The target is the ethyl tert-butyl ether degradation protein EthD, from Actinomycetes: MTNTLLALYNQPKDPAAFDRHYEETHSELGLAFPGLQSFSGTHPDLGADGSPAPYYFVAILTFDDEDALSAALASPAGEAAVADLANFAGAGVTLLHGPTTVYK

The starting binder is a nanobody: DVQLVESGGGSVQAGGSLRLSCAASGRTRSIKVMAWFRQAPGKEREFVVAILGRGIGASYADSVKGRFTISVDNAKDTVYLQMNSLKPEDTAVYYCAALRNLQLFSEDADYWGLGTQVTVSS

Predicted starting complex, target first:
């Protein structure tokens, strides 16, 4: 069953620097994950009242199954991606993962 | 519940080394992240390093990268921070933190130790 890794990034002190580092460096580290099926990200819109979204950026990575996701995180590519987080995500990041149910 | 006990702090001259330990006890299997933070007098608490899982990967602050090394002894539920090439700027109270979720760099840790003092003199 497809497994999804979500990276939920808190609002950075310098959003432009966050985006530049992610686009120029961190995304390439994510693309190097073995068994990666898909990789996308989104900057959530503001709330209806104009308040900031709970997260600044959400990365979405999918893998063929739980074992593929676990192996990717344990791989040299996964180690490099984790090591890079301190370079741009110092305001905080939460990693979630689990099975994906497809409704369409 | 989880309890964290730091040890290994002390005084050292610049260029010296210290090794900090953080022993976790209680429901330690729930811990997903172990981290070190530090706070110098009059400054905000700052992130030093985090280690994910049982040693899958680590992320270091730029100010300590190449000088500090985190490691874990999974049999003892203990993490270590080897601090080499210490500078006066490293003087702070060092806190061990633990999180039940894969959260990095967050000061909203689930568990905190009481801290251990590190003093680096010129």
């Amino acid at each position: 069953m497809t497994n999804t890794l979500l990276a939920l990034y808190n609002q950075p002190k310098d959003p432009a620097a966050f985006d530049r580092h992610y686009e120029e460096t961190h995304s390439e580290l994510g693309l190097a994950f073995p068994g990666l099926q898909s990789f996308s990200g989104t900057h959530p819109d503001l709330g209806a009242d104009g308040s900031p979204a709970p997260y600044y950026f959400v990365a979405i990575l999918t893998f063929d199954d739980e074992d593929a996701l676990s192996a990717a995180l344990a791989s040299p590519a996964g180690e490099a991606a984790v090591a890079d987080l301190a370079n741009f995500a110092g305001a905080g990041v939460t990693l979630l993962h689990g099975p994906t149910t497809v409704y369409k | 519940d989880v309890q964290l006990v730091e040890s290994g702090g002390g005084s050292v001259q610049a260029g010296g080394s210290l090794r900090l330990s953080c022993a976790a006890s209680g429901r330690t299997r729930s811990i997903k992240v172990m981290a070190w933070f530090r706070q110098a007098p009059g400054k905000e608490r700052e992130f030093v390093v985090a280690i994910l899982g049982r040693g899958i990967g680590a992320s270091y602050a730029d100010s300590v990268k190449g000088r500090f090394t985190i490691s874990v002894d999974n049999a003892k539920d203990t993490v270590y921070l080897q601090m080499n090439s210490l500078k006066p700027e490293d003087t702070a109270v060092y806190y061990c933190a633990a999180l039940r979720n894969l959260q990095l760099f967050s000061e909203d840790a689930d568990y905190w130790g009481l801290g251990t003092q590190v003093t680096v003199s010129s």

The site combines a helical stretch of the target, including Val82 to Asn87, a loop from Ala89 to Gly92, and a strand from Val93 to Leu95. The binder's CDR2 loop meets the helix through Leu52 and Ser59, while its framework Lys65 hydrogen-bonds to target Asn87. Binder residues 102 to 105, in CDR3, lie along the strand and reach the loop and helix.

Numbering is sequential along each chain and follows no antibody scheme. All structures and outcomes here are computed, not measured.

## L104F and F105H

Would the L104F, F105H mutant bind more weakly than the starting design, or more strongly? Much more weakly, the prediction says. Binder Leu104 packs against target Leu85 and Val93 and shares a backbone hydrogen bond with Val93, while binder Phe105 nestles between helix, loop and strand. The mutant cannot be placed with confidence. A ring at 104 may crowd the strand, and polar histidine may suit this largely nonpolar surface poorly.

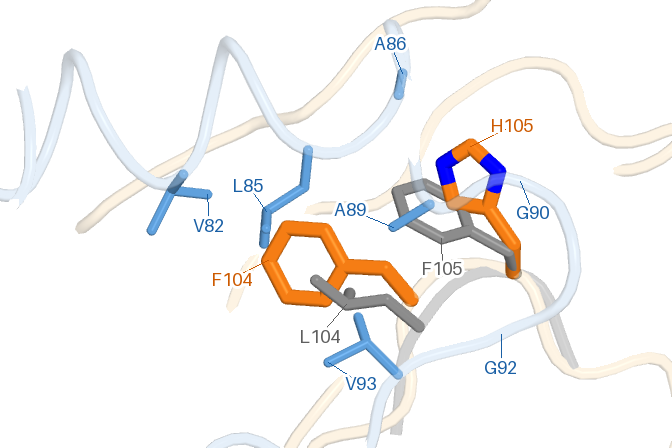
L104F and F105H are overlaid on the earlier pose near target Leu85, Ala86 and Val93, with old side chains gray, new ones orange and target residues blue. Each close-up shows one of several predicted models, with close polar atoms joined by dashes; a bond that most other predictions lack is treated as absent in the text.

## S59L and Q103L

True or false: S59L with Q103L would boost affinity? False; predicted affinity falls steeply. Binder Ser59 hydrogen-bonds to the backbone of target Val82, Ala83 and Ala86, and binder Gln103 rests against target Thr94. With leucine at both positions, no reliable arrangement emerges. Leucine cannot replace serine's hydroxyl, a plausible cause, though either mutation could contribute.

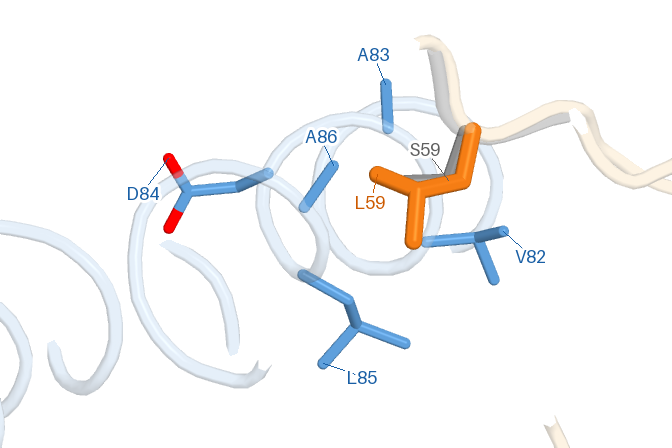
S59L is overlaid on the earlier pose beside target Val82, Ala83 and Ala86.

## L102M and S106T

Is binding enhanced by L102M with S106T? Yes, predicted binding is greatly enhanced, and this mutant becomes the running best. Binder Met102, like the leucine before it, packs against target Leu95 and pairs with its backbone. Neither serine nor threonine at binder position 106 holds a steady contact, and binder Leu104 loses its packing against target Leu85. Flexible methionine may fit more comfortably, but the contacts do not explain the gain.

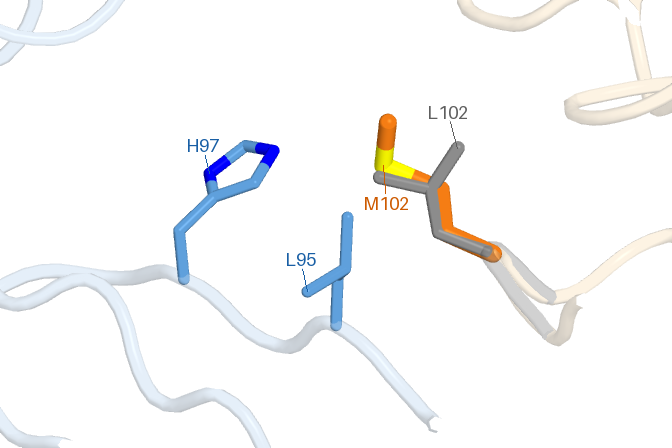
L102M is shown with target Leu95 and His97.

## L52F and G57A

Is L52F with G57A harmful or helpful to the complex? Very harmful, as modelled, so neither is kept. Binder Leu52 sits against target Val82, which binder Gly57 only grazes. The mutant finds no dependable position on the target. Both mutations add bulk near the same valine, so crowding is a reasonable guess.

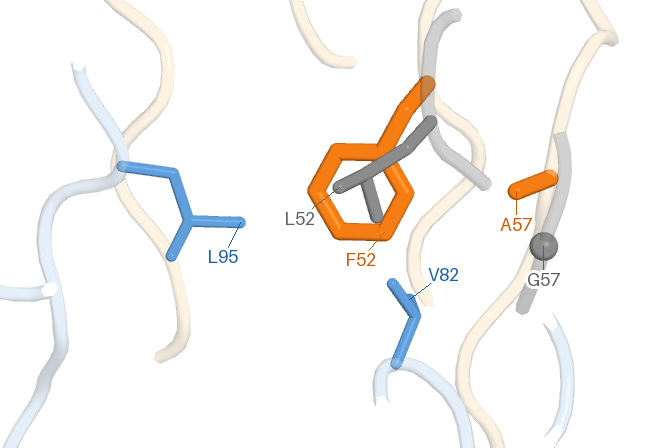
L52F and G57A are shown with target Val82 and Leu95.

## A58S and Q103T

Where does the A58S, Q103T mutant land relative to the running best? Above it in the prediction, and both mutations are carried forward. Where binder Gln103 simply packs against target Thr94, Thr103 makes a hydrogen bond to it. Binder residue 58 brushes target Val82 and Ala83 both before and after. Threonine suits extended backbones, and its new bond is the likelier source of the gain, although the pairing leaves that unproven.

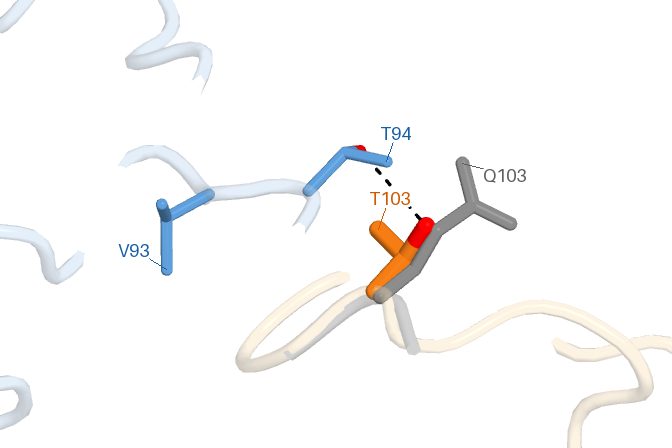
Q103T is shown with target Val93 and Thr94.

## I56V and S59R

Would the I56V, S59R mutant bind more weakly than the running best, or more strongly? It is expected to bind far more weakly. Binder Ile56 packs against target Leu73, and binder Ser59 bonds to the helix backbone, but the mutant has no trustworthy placement. Valine shortens the reach toward Leu73, and arginine is probably too long for a spot where serine tucks in close.

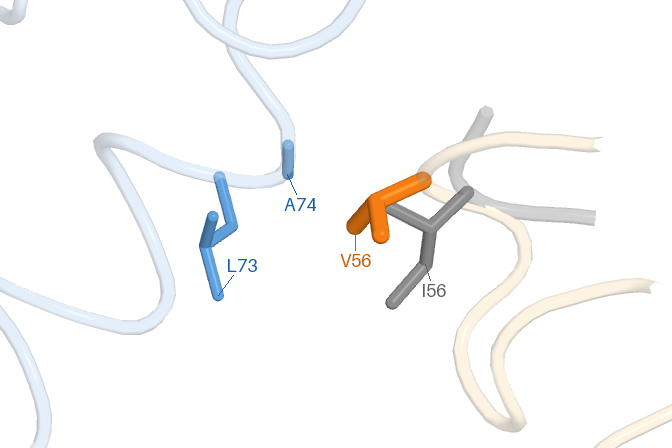
I56V is shown with target Leu73 and Ala74.

## M102T and T103N

True or false: M102T with T103N would raise affinity? False; computed affinity drops sharply. Binder Met102 and Thr103 hold the target strand at Leu95 and Thr94, and once they are replaced the binding arrangement becomes uncertain. Threonine offers Leu95 less nonpolar surface, and asparagine may hold its polar groups at an awkward distance from Thr94.

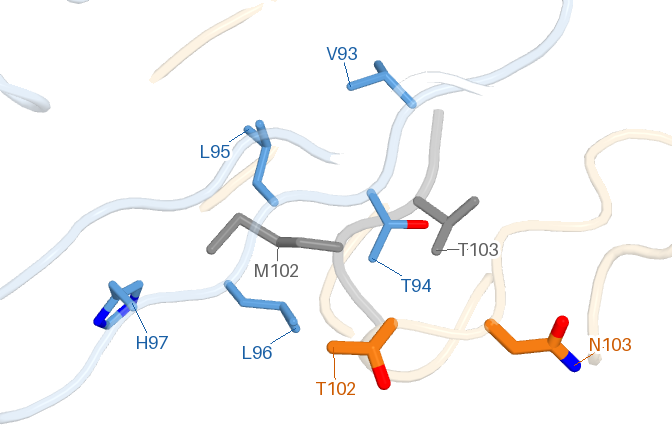
M102T and T103N are overlaid on the earlier pose along target Val93 to His97.

## L99H and N101E

Is binding enhanced by L99H with N101E? Yes, modelled binding improves, and both join the running best. Neither of these CDR3 positions makes steady contact with the target, before or after, so the contacts offer no explanation. An indirect effect on the shape of the binder's loop is possible.

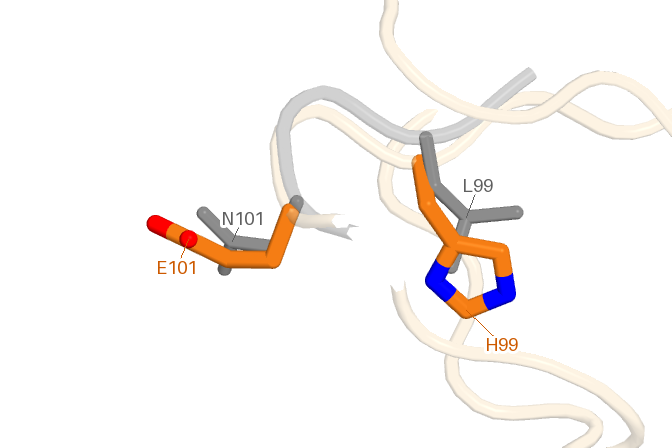
L99H and N101E are shown with no target residue close enough to draw.

## L52F and R54K

Does L52F with R54K harm the complex or help it? It does severe harm in the prediction. Binder Arg54 has no lasting contact with the target, and lysine keeps its charge, yet the mutant cannot be positioned reliably. Suspicion falls on binder position 52, where a rigid ring again replaces the leucine lying against target Val82.

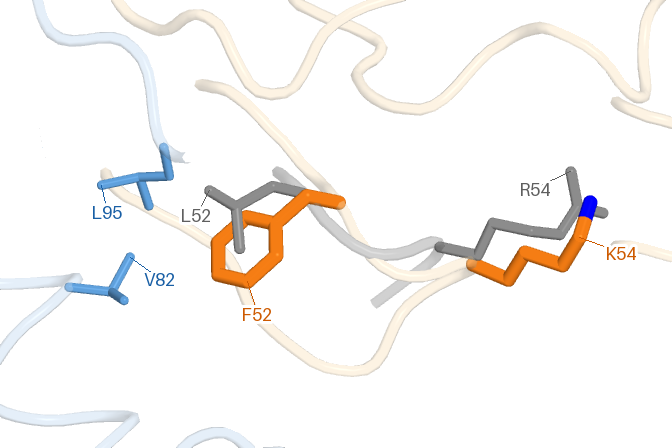
L52F and R54K are shown with target Val82 and Leu95.

## R29S and L52F

Where does the R29S, L52F mutant land against the running best? Far below it, as computed. Binder Arg29, in CDR1, has no steady hold on the target to lose, whereas binder Leu52 leans on target Val82. Again no convincing complex forms. Poor results with different partners increasingly implicate phenylalanine, though they do not isolate it.

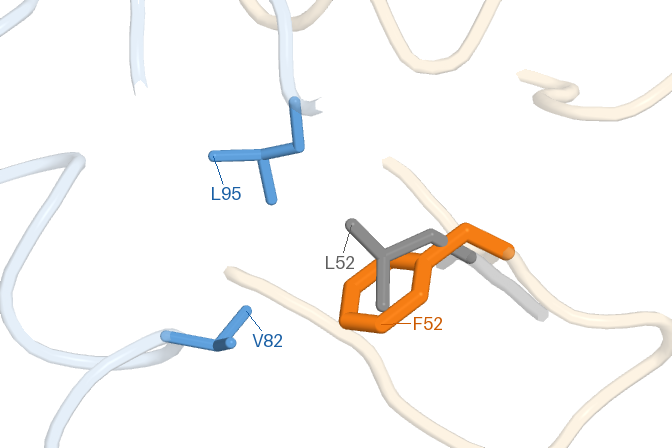
L52F is shown with target Val82 and Leu95.

## I56R and S59W

Would I56R with S59W make binding weaker or stronger? Far weaker, by prediction. In the running best, binder Ile56 now only skims target Leu73 and Glu79, while binder Ser59 still bonds to the helix backbone. Arginine could in principle pair with Glu79, but the mutant yields no credible arrangement to support that. Tryptophan probably cannot fit where the small serine sits.

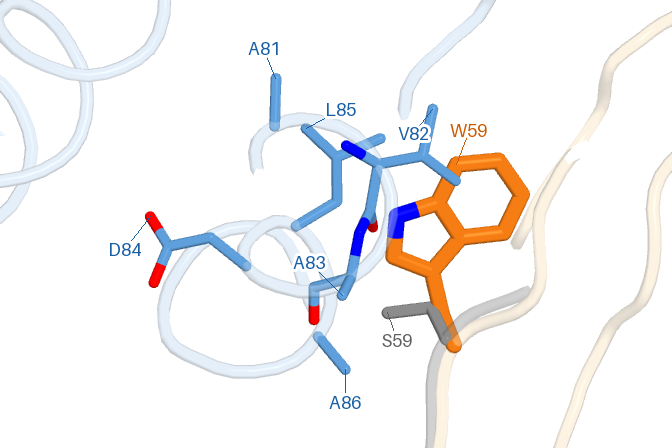
S59W is overlaid on the earlier pose beside target Ala81 to Ala86.

## G57S and S58L

True or false: G57S with S58L would boost affinity? False; expected affinity goes down a long way. Binder Ser57 packs against target Val82, which glycine hardly reaches, and binder Leu58 touches target Val82 and Ala83 as lightly as serine does. However, binder Ser59 loses its hydrogen bonds to the backbone of target Val82, Ala83 and Ala86. Changing its neighbours seems to displace it, at a cost the new packing does not repay.

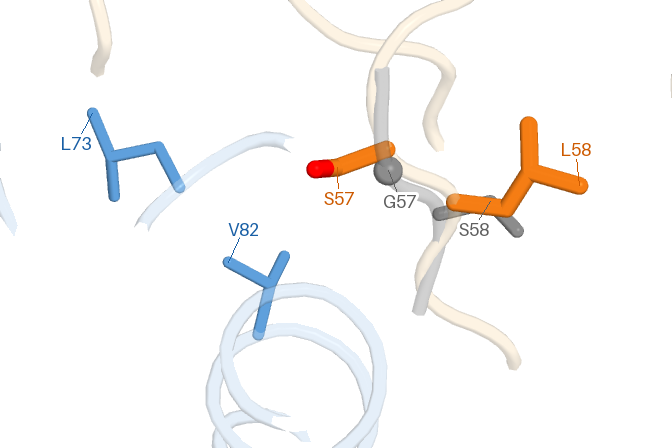
G57S and S58L are shown with target Leu73 and Val82.

## L52F and E107D

Is binding enhanced by L52F with E107D? No, predicted binding is greatly diminished. Binder residue 107 makes no steady contact in either form. Binder Phe52 still packs against target Val82, but binder Ser59 loses its bonds to the backbone of target Ala83 and Ala86. This suggests how the larger ring might do harm, by propping CDR2 away from the helix.

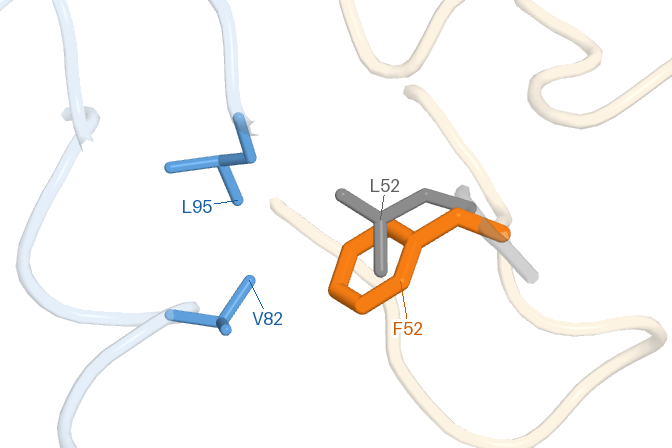
L52F is shown beside target Val82 and Leu95.

## L52F and T106V

Is L52F with T106V harmful or helpful? Very harmful to the modelled complex. In the running best, binder Leu52 rests on target Val82, and binder Thr106 lightly touches target Asn10, Ala91 and Gly92. The mutant's placement is unresolved. Valine keeps threonine's shape without its hydroxyl, but with L52F present we cannot tell whether that matters.

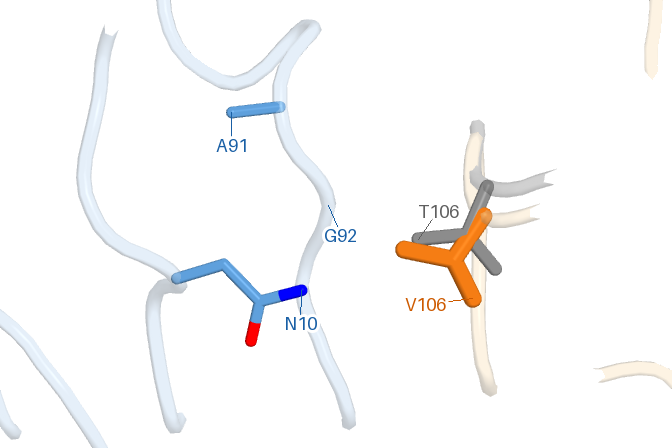
T106V is shown with target Asn10, Ala91 and Gly92.

## G57E and L104R

Where does the G57E, L104R mutant stand relative to the running best? The prediction puts it far below. Binder Gly57 grazes target Val82, and binder Leu104 packs against target Val93 and pairs with its backbone. The mutant settles into no clear position. Each mutation brings a long, charged side chain next to a valine, where burying the charge would probably be costly.

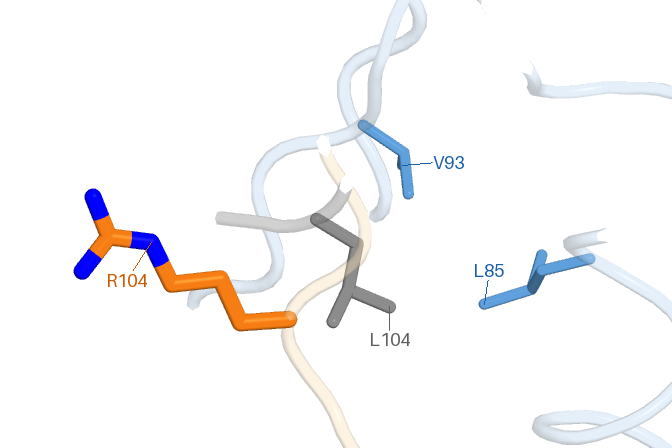
L104R is shown with target Leu85 and Val93.

## T103N and T106A

Would the T103N, T106A mutant bind more weakly or more strongly? Much more weakly, as computed. Binder Thr103 hydrogen-bonds to target Thr94, and binder Thr106 lies at the fringe of the site. Without them, the complex cannot be modelled confidently. A second poor result with Asn103 suggests that polarity alone is insufficient there, though Ala106 may share the blame.

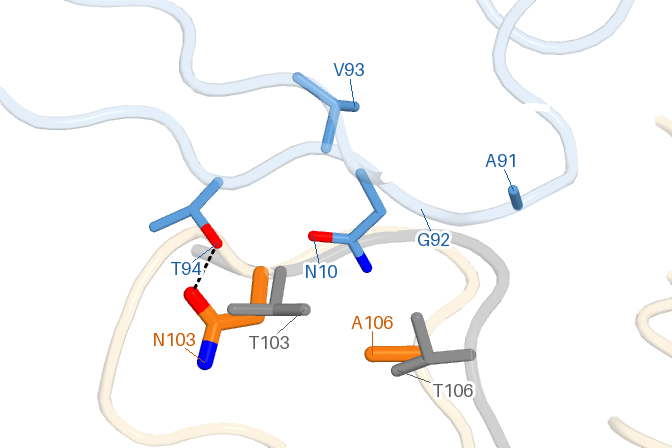
T103N and T106A are shown with target Asn10 and Ala91 to Thr94.

## I56V and G57Y

True or false: I56V with G57Y would increase affinity? False; predicted affinity falls heavily. Binder Tyr57 goes well beyond glycine's light touch on target Val82, packing against target Leu73, Glu79 and Val82 and hydrogen-bonding to the Leu73 backbone. Meanwhile, binder residue 56 loses its faint contact with Leu73 and only brushes Glu79, and binder Leu52 stops packing against Val82. Tyrosine may be gaining its contacts by displacing a more useful one.

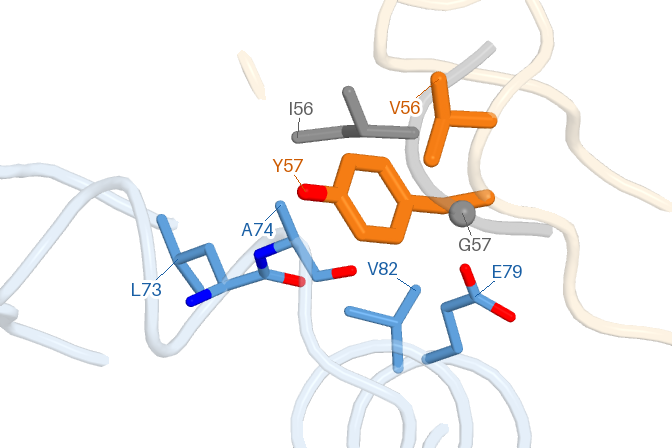
G57Y and I56V are shown with target Leu73, Ala74, Glu79 and Val82.

## What the target asks of a binder

The best design overall carries A58S, L99H, N101E, L102M, Q103T and S106T. Its interface is modelled with confidence, and it is predicted to bind far better than the starting nanobody.

Its sequence is: DVQLVESGGGSVQAGGSLRLSCAASGRTRSIKVMAWFRQAPGKEREFVVAILGRGIGSSYADSVKGRFTISVDNAKDTVYLQMNSLKPEDTAVYYCAAHREMTLFTEDADYWGLGTQVTVSS

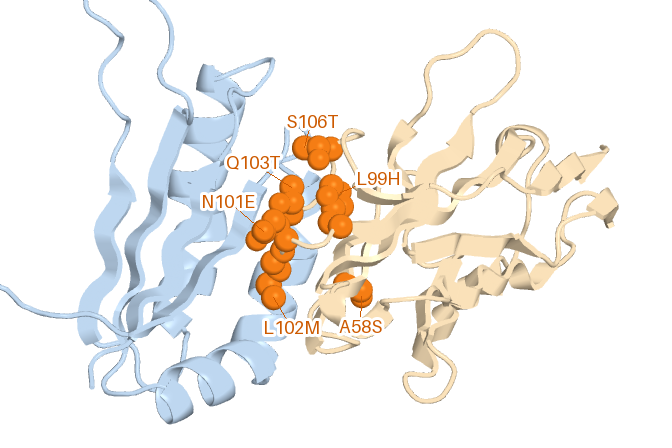
The whole final complex is shown with the target pale blue, the binder pale orange and the side chains that differ from the start as orange spheres.

Along the target strand, the predictions favor a CDR3 that pairs its backbone with target Leu95 and Val93 through binder positions 102 and 104. The preferred set of side chains is a flexible, nonpolar methionine at 102, a threonine at 103 that hydrogen-bonds to target Thr94, an aliphatic leucine at 104, and a phenylalanine at 105 between helix, loop and strand. Binder His99, Glu101, Thr106 and Ser58 accompany gains, but their contacts do not show why.

At the target helix, the predictions favor a compact CDR2, with leucine at 52 against target Val82, isoleucine at 56, glycine at 57, a small residue at 58, and serine at 59 bonding to the helix backbone. Binder Lys65 adds its hydrogen bond to target Asn87.

Because mutations come in pairs, each individual preference is an inference. With that caution, the predictions disfavor a ring at binder position 52, anything larger than glycine at 57, bulk at 58 or 59, leucine or asparagine at 103, an aromatic or charged residue at 104, and more polar residues at 102 or 105. They also disfavor new contacts that come at the expense of the binder's Ser59 hydrogen bonds or its Leu52 packing.